A minibinder for the strand and helix surface of ribosome-binding factor A

Ribosome-binding factor A from Actinomycetota poses a problem of mixed chemistry. The site runs from exposed strands onto a helix, with nonpolar side chains lying among acidic and basic ones. A partner must cover the former without stranding charges or backbone polar groups away from water.

The target sequence: MAPYKRSLRVNQVLRQVLAEELERLADADERLRLVTVTAVDTAPDLRHATVYLSSLSEEAADGLAERRAQLQRAVGRQTRMKRTPLLEFLVDPAVVAGGRIDEALRRIHGQDIESGGTDDPAPPER

The starting binder, of 64 residues: SREEIVREFRELMAAYLEHVRRQGQVLSPRQRRLAFRALARVFARAEGLSPEEVRELRRIIEEQ

Here is the predicted structure of the unmutated complex.
Amino acid sequence: MAPYKRSLRVNQVLRQVLAEELERLADADERLRLVTVTAVDTAPDLRHATVYLSSLSEEAADGLAERRAQLQRAVGRQTRMKRTPLLEFLVDPAVVAGGRIDEALRRIHGQDIESGGTDDPAPPER
Amino acid sequence: SREEIVREFRELMAAYLEHVRRQGQVLSPRQRRLAFRALARVFARAEGLSPEEVRELRRIIEEQ
């Protein structure tokens, strides 16, 4: 399988596993209640994964730091990966910049903004 | 224009850093680059940027 397609599959699995485990942890730890996984970006060598979150308050960051090993164990148990990637948590830029990106696109193009919802455009034909 | 794309992207990077700072987070240089690369991907997809324009965003990230 091509490295790009393997990374996409791994990202999808990790996002689901981490979202489920974080919801379970939030039942017992209120600091994590507002933490939502929006995306996962796994390095091609599968040694590191960046977990993007909708928000990351100082309290949530403390809670994640205390439970990081637990989260990594859940990944190892549920994914059958030979090596569990090291997890790093960041606020998802897309969530923060959503409305600003739309307005920036209008300013750049002025008159023509295509709404989101299309796949990556093909290169222009010449 | 290319200058407008660069200016808007720089503003998005600044907005992201301010948002993170207000939440009390301090990003390492590596974490900052990871976040900016993610921002560039979202911006490039929404805008339909050419490969050349994407390379320009990457160059800007390396300068930060």
């Amino acid at each position: 399988m091509a490295p790009y397609k393997r990374s996409l599959r791994v990202n999808q699995v990790l996002r689901q596993v981490l979202a489920e485990e974080l919801e379970r942890l939030a039942d017992a730890d209120e600091r994590l209640r507002l933490v939502t996984v929006t995306a996962v970006d796994t390095a091609p060598d599968l040694r590191h994964a960046t977990v993007y979150l909708s928000s990351l308050s100082e309290e949530a960051a403390d809670g994640l730091a205390e439970r990081r090993a637990q989260l990594q164990r859940a990944v190892g148990r549920q994914t059958r990966m030979k090596r569990t990637p090291l997890l790093e948590f960041l606020v998802d830029p897309a969530v923060v910049a959503g409305g600003r990106i739309d307005e920036a696109l209008r300013r750049i193009h002025g008159q023509d903004i295509e709404s989101g919802g299309t796949d990556d455009p093909a290169p222009p034909e010449r | 224009s290319r200058e407008e794309i660069v200016r808007e992207f720089r503003e998005l990077m600044a907005a992201y850093l301010e948002h993170v700072r207000r939440q009390g987070q301090v990003l390492s240089p590596r974490q900052r680059r990871l976040a900016f690369r993610a921002l560039a991907r979202v911006f490039a997809r929404a805008e339909g940027l050419s490969p050349e324009e994407v390379r320009e965003l990457r160059r800007i990230i390396e300068e930060q």

Every structure here is computed, and every binding outcome is inferred from those structures rather than measured.

The binder's first helix lies along the target helix that carries Val96 to Ile108, while its second reaches from the target's strands to that same helix. Each round mutates the template, meaning the best design so far, and is judged against it.

Round 1 combines His19Gly and Gln23Ile, and the computed result is weaker binding. In the template's first helix, His19 rests against target Val96, while Gln23 touches target Leu56 and hydrogen bonds to its backbone. Glycine removes the ring and tends to loosen helices, and isoleucine cannot make a side-chain hydrogen bond. The variant has no reliable pose, and either mutation could be responsible.

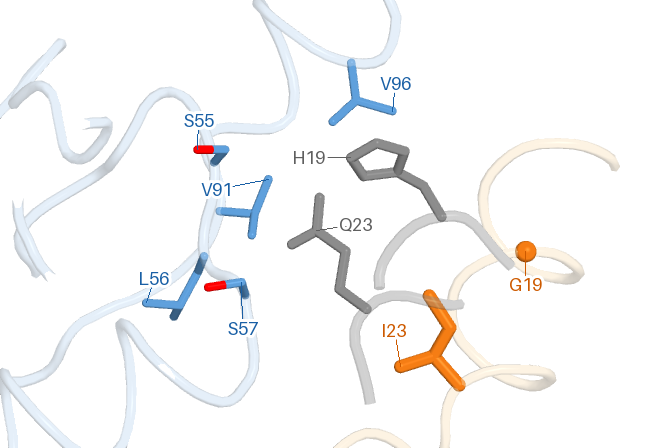
His19Gly and Gln23Ile laid onto the template's pose, with old side chains gray, new ones orange, and target Leu56, Val91 and Val96 blue. Dashes in these pictures mark polar contacts in a single prediction; the discussion ignores those that don't recur across predictions.

In round 2, Gln31Asn is predicted to weaken the interaction. Binder Gln31, in the second helix, lies against Leu90 on a target strand. Asparagine keeps the amide but is a methylene shorter, so it may fall short of the leucine, although the variant cannot be placed with enough confidence to tell.

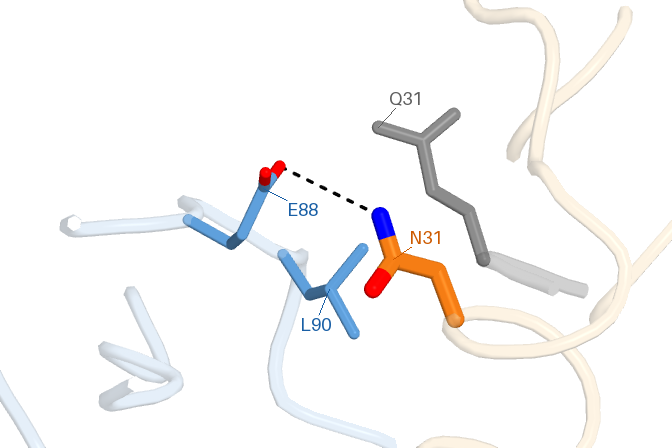
Gln31Asn beside target Glu88 and Leu90.

Relative to the template, Tyr16Phe in round 3 seems to disfavor the modelled complex. Binder Tyr16, in the first helix, nestles against target Val91, Pro93 and Val96 and hydrogen bonds to the Val91 backbone. Phenylalanine lacks only the hydroxyl, yet no dependable pose emerges, suggesting that this bond anchors the ring on its nonpolar patch.

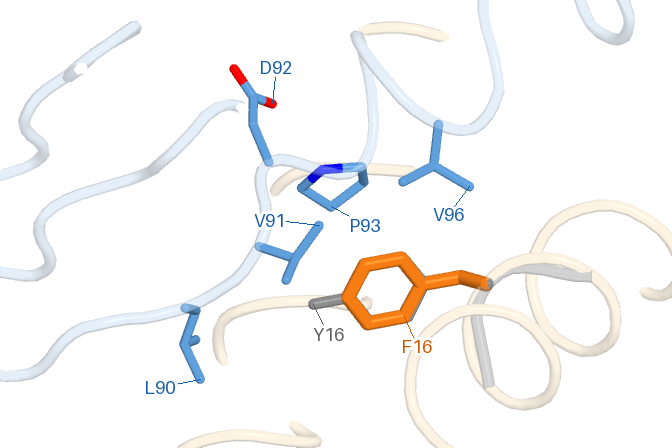
Tyr16Phe laid onto the template's pose, near target Val91, Pro93 and Val96.

Round 4 brings Arg45Gln, for which computed binding is essentially unaltered. Neither side chain holds a steady target contact from this second-helix position, so the charge appears dispensable. The template keeps its arginine.

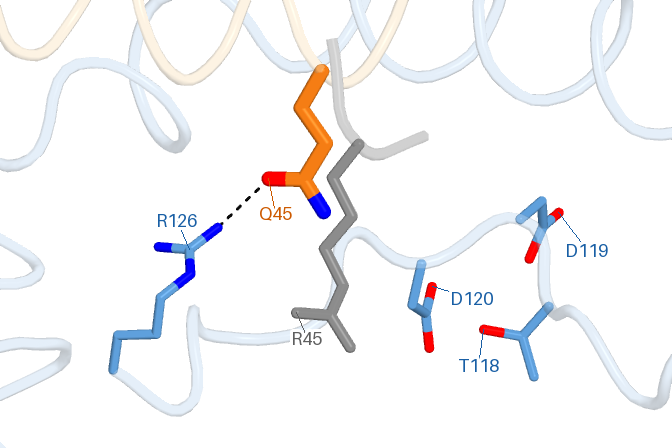
Arg45Gln with target Asp119, Asp120 and Arg126.

In the His19Met variant of round 5, the predicted interaction is weakened. Methionine might seem a natural partner for target Val96, which the histidine touches, but the variant finds no convincing pose. The compact shape or polarity of the ring may matter more than hydrophobicity alone.

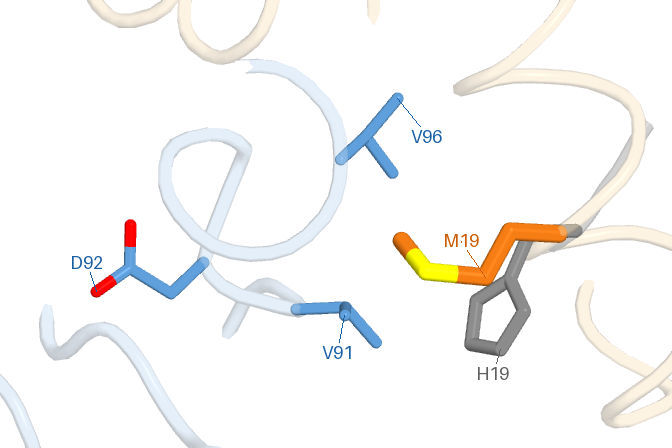
His19Met near target Val91, Asp92 and Val96.

Gln25Leu, in round 6, is predicted to favor complex formation over the template. From the loop between the binder's first two helices, glutamine touches target Leu56, whereas leucine lies against both Leu56 and Glu58. Binder Gln23 loses its packing and hydrogen bond with target Leu56, but the better nonpolar match plausibly outweighs that cost. Leu25 is carried forward.

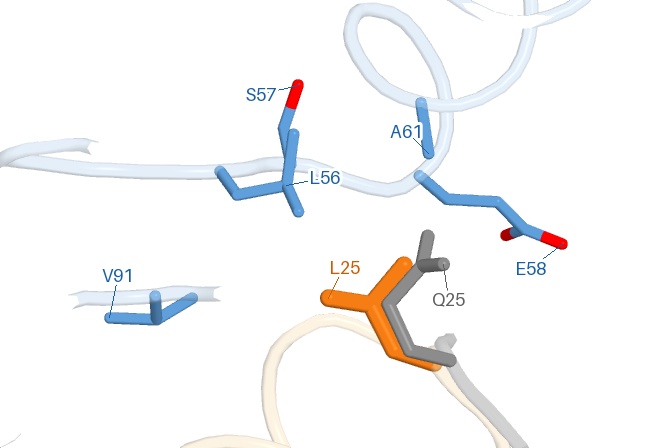
Gln25Leu beside target Leu56, Ser57 and Glu58.

For Leu39Ile in round 7, the computation gives weaker binding. Both isomers meet target Pro93 from the second helix, and binder Phe43 even gains a contact with target Leu105. The contacts do not explain the loss, though branching next to the backbone may suit this spot less well.

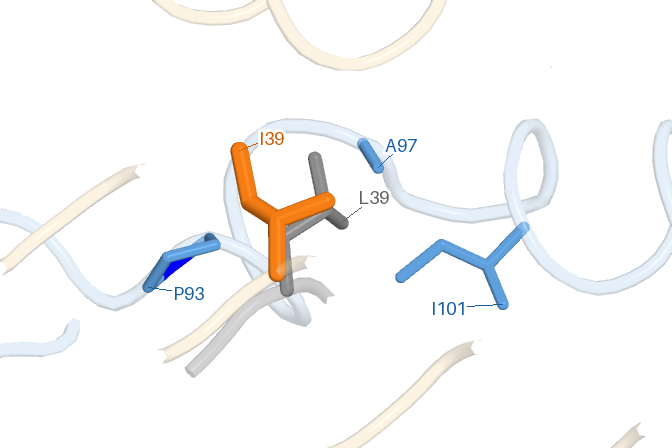
Leu39Ile with target Pro93, Ala97 and Ile101.

In round 8, the Ala46Thr variant has a weakened predicted interaction. Binder Ala46, late in the second helix, only grazes target Ile101 and Leu105, while threonine presses against Leu105. Closer contact need not mean better fit, and the branched, partly polar side chain may crowd this nonpolar surface.

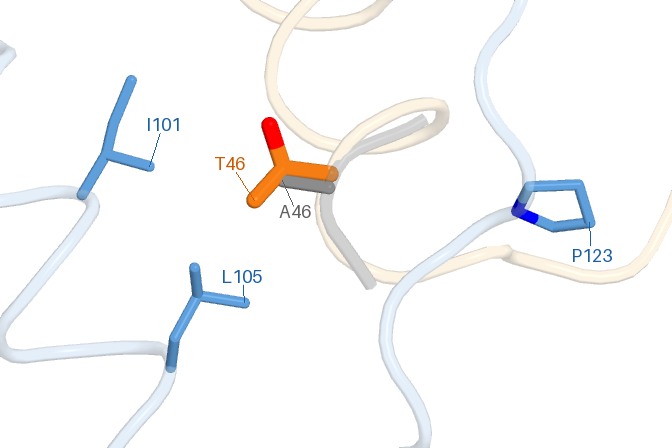
Ala46Thr near target Ile101 and Leu105.

Compared with the template, Arg2Glu and Leu57Val together seem to disfavor the modelled complex in round 9. These positions, in the binder's first and third helices, have no lasting target contact before or after, and binder Leu12 gains one with target Ala97. The interface offers no explanation, though an effect on the binder's own fold is possible.

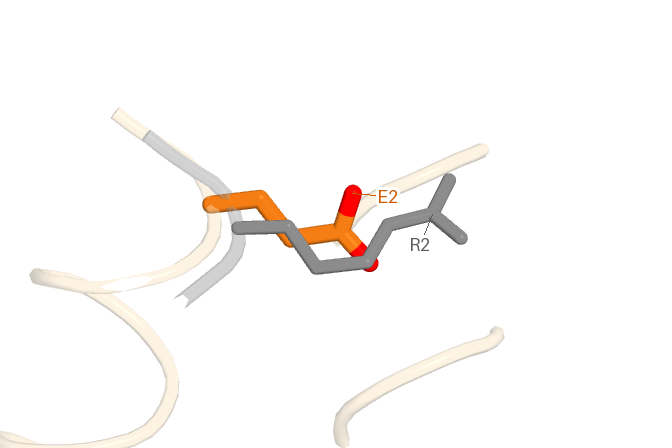
Arg2Glu, with no target residue close enough to be drawn.

Round 10 tests Ala46Asn, and computed binding is far weaker. Where alanine brushes target Ile101 and Leu105, asparagine brushes only Ile101. An amide beside these hydrocarbon side chains probably gives up water without finding a hydrogen-bond partner in return.

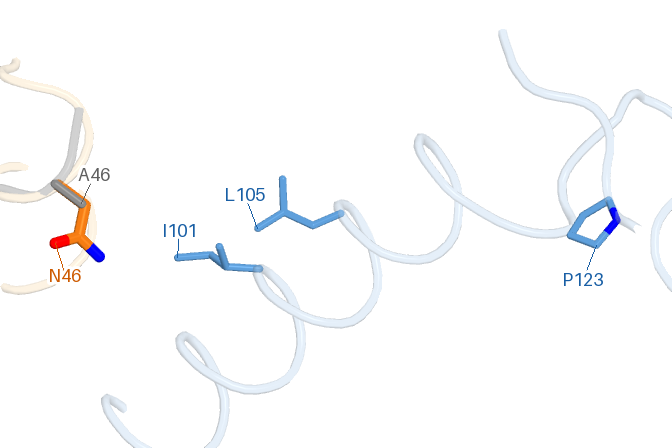
Ala46Asn near target Ile101 and Leu105.

In the Ala46Met variant of round 11, the predicted interaction is greatly weakened. Methionine replaces alanine's light touches with real packing against target Ile101. Since it is nonpolar, polarity alone cannot account for the losses at this position. Threonine, asparagine and methionine are all larger than alanine, so limited room is the simplest inference.

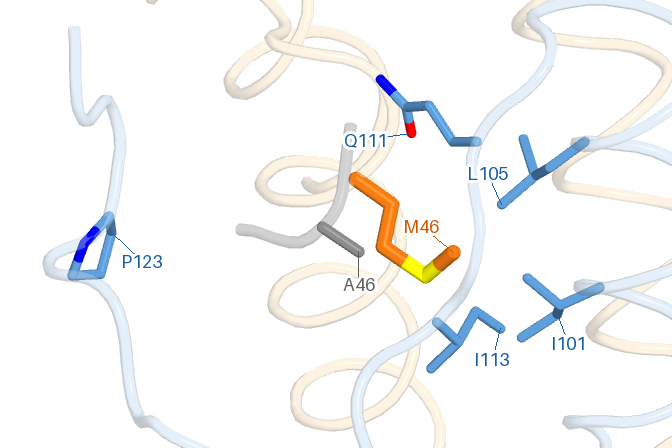
Ala46Met with target Ile101, Leu105 and Ile113.

Relative to the template, Leu25Lys with Arg41Phe is predicted to disfavor complex formation strongly in round 12. Binder residue 25 leaves target Leu56 and Glu58 to lie against Glu88 and hydrogen bond to the Phe89 backbone. In the second helix, residue 41 trades a salt bridge with target Asp41 for contact with Pro123 and Pro124.

The whole pose shifts. Binder Gln23 recovers its hold on target Leu56 and binder Leu12 reaches target Ala97, but binder Arg30 and Ala38 lose target Glu88 and Tyr52, respectively. The new contacts seem a poor exchange for the original grip on the strands, though neither mutation can be blamed alone.

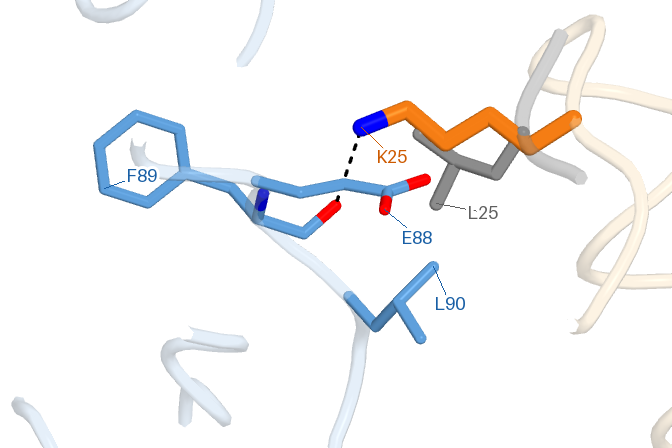
Leu25Lys near target Glu88, Phe89 and Leu90, with the old binder laid onto the new pose.

For His19Glu in round 13, the computation gives much weaker binding. The ring that meets target Val96 gives way to a carboxylate, and no trustworthy pose remains. Every replacement tried here loses the ring, and glutamate may add the cost of a charge beside a nonpolar patch.

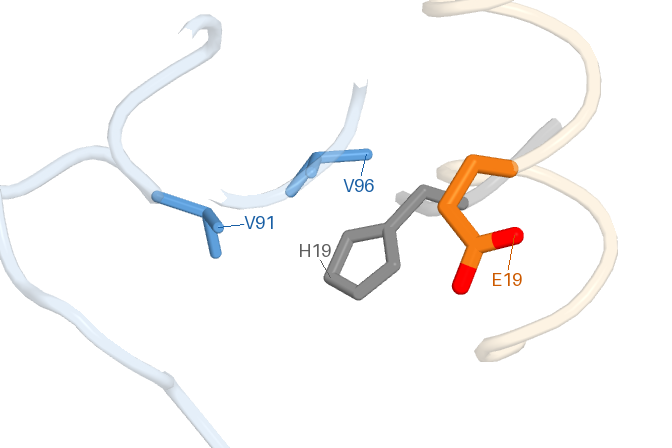
His19Glu near target Val91 and Val96.

In round 14, the variant carrying Glu8Trp and Leu12Thr shows a weakened modelled interaction. Both lie in the first helix. Tryptophan still touches target Ala104 and Arg107, but loses Ile108 and the salt bridge to Arg107. Threonine meets target Ala97 instead of Arg100 and Ile101, while binder Phe43 picks up Ile101. Lost charge pairing, reduced nonpolar cover or both could be the cause.

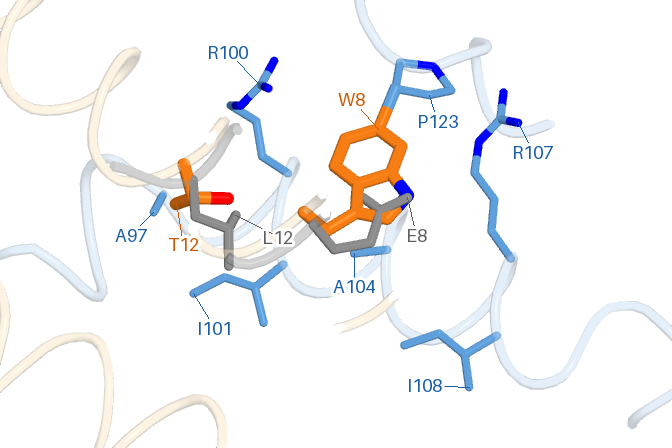
Glu8Trp and Leu12Thr along target Ala97, Arg100, Ile101, Ala104, Arg107 and Ile108.

Against the template, Glu11Arg with Arg22Gly seems to favor the computed complex in round 15. Binder Glu11 forms a salt bridge with target Arg107, and the incoming arginine lies against that residue despite their like charges. Position 22, also in the first helix, has no steady target contact in either form. Arginines can stack, but these contacts do not readily explain the gain, and the credit cannot be divided. Both mutations enter the template.

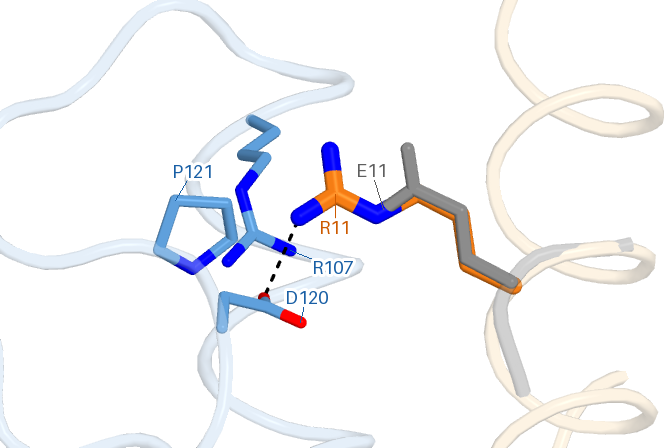
Glu11Arg with target Arg107, Asp120 and Pro121.

Round 16 introduces Leu34Ile, and computed binding is tighter. Binder Leu34, in the second helix, engages target Tyr52 through a backbone hydrogen bond, whereas isoleucine settles against Thr50 and Leu90. Its branch near the backbone presumably puts nonpolar bulk where these strand residues can meet it. Ile34 is retained.

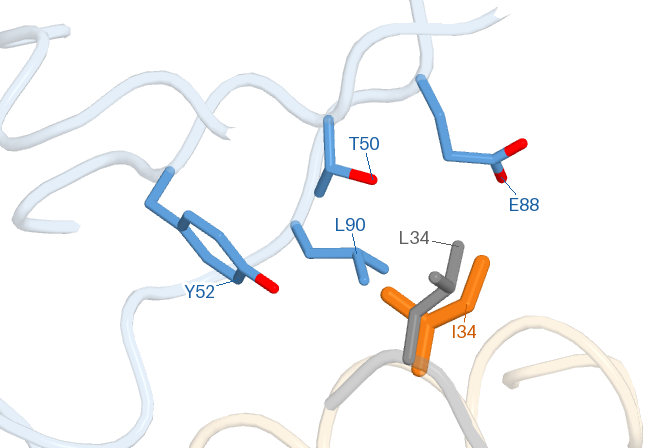
Leu34Ile with target Thr50, Tyr52 and Leu90.

In round 17, with Val42Ile and Arg58Lys, the predicted interaction is preserved. Binder Val42, in the second helix, touches target Ala94 and Ile101, and isoleucine adds Pro93. Binder Phe43 gains target Ile101, while binder Gln23 loses its backbone hydrogen bond with target Glu58. Position 58 of the binder, in the third helix, makes no steady contact either way. Gains and losses may cancel, and the template stands.

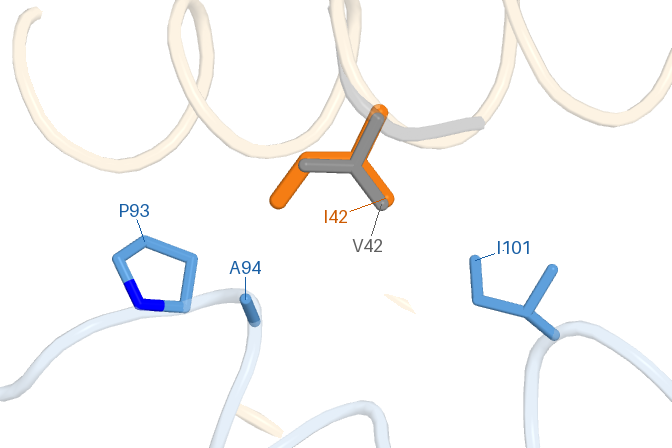
Val42Ile beside target Pro93, Ala94 and Ile101.

Relative to the template, Val42Phe in round 18 is expected to disfavor complex formation. Phenylalanine meets target Ala94 and Ile101 just as valine does, and binder Phe43 again gains Ile101. The contacts leave the loss unexplained, but an aromatic ring may be too bulky where valine and isoleucine fit. Valine stays.

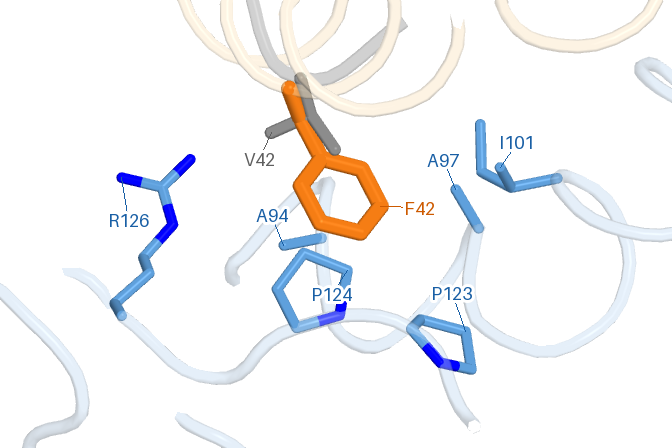
Val42Phe near target Ala94, Ala97 and Ile101.

The best design is therefore that of round 16, carrying Glu11Arg, Arg22Gly, Gln25Leu and Leu34Ile. Its interface is modelled with confidence, and its predicted binding is far better than that of the starting binder.

The final sequence: SREEIVREFRRLMAAYLEHVRGQGLVLSPRQRRIAFRALARVFARAEGLSPEEVRELRRIIEEQ

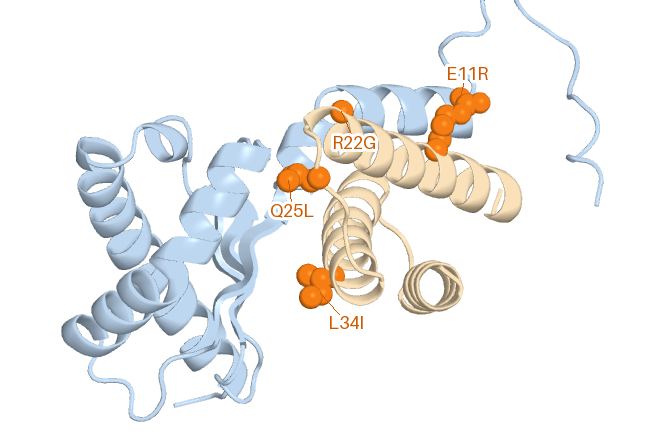
The final complex, with the target pale blue, the binder pale orange and side chains that differ from the start as orange spheres.

The predictions favor a binder that keeps Tyr16, with its hydroxyl, on the target's Val91 to Val96 patch, and His19 beside Val96. They favor aliphatic side chains of particular shape: Leu25 on target Leu56, Ile34 on Thr50 and Leu90, Leu39 on Pro93, and valine or isoleucine at 42 on Ala94 and Ile101. Glutamine is preferred to asparagine at binder position 31, and alanine to everything tried at 46. Arg11 and Gly22 are supported only as a pair.

The favored design also keeps Leu12, Phe43 and Glu47 against the target helix, along with salt bridges from binder Glu8, Arg30 and Arg41 to target Arg107, Glu88 and Asp41, although none of these is tested alone. In the binder, the predictions argue against enlarging position 46, replacing the ring at 19, removing the hydroxyl at 16 or placing phenylalanine at 42.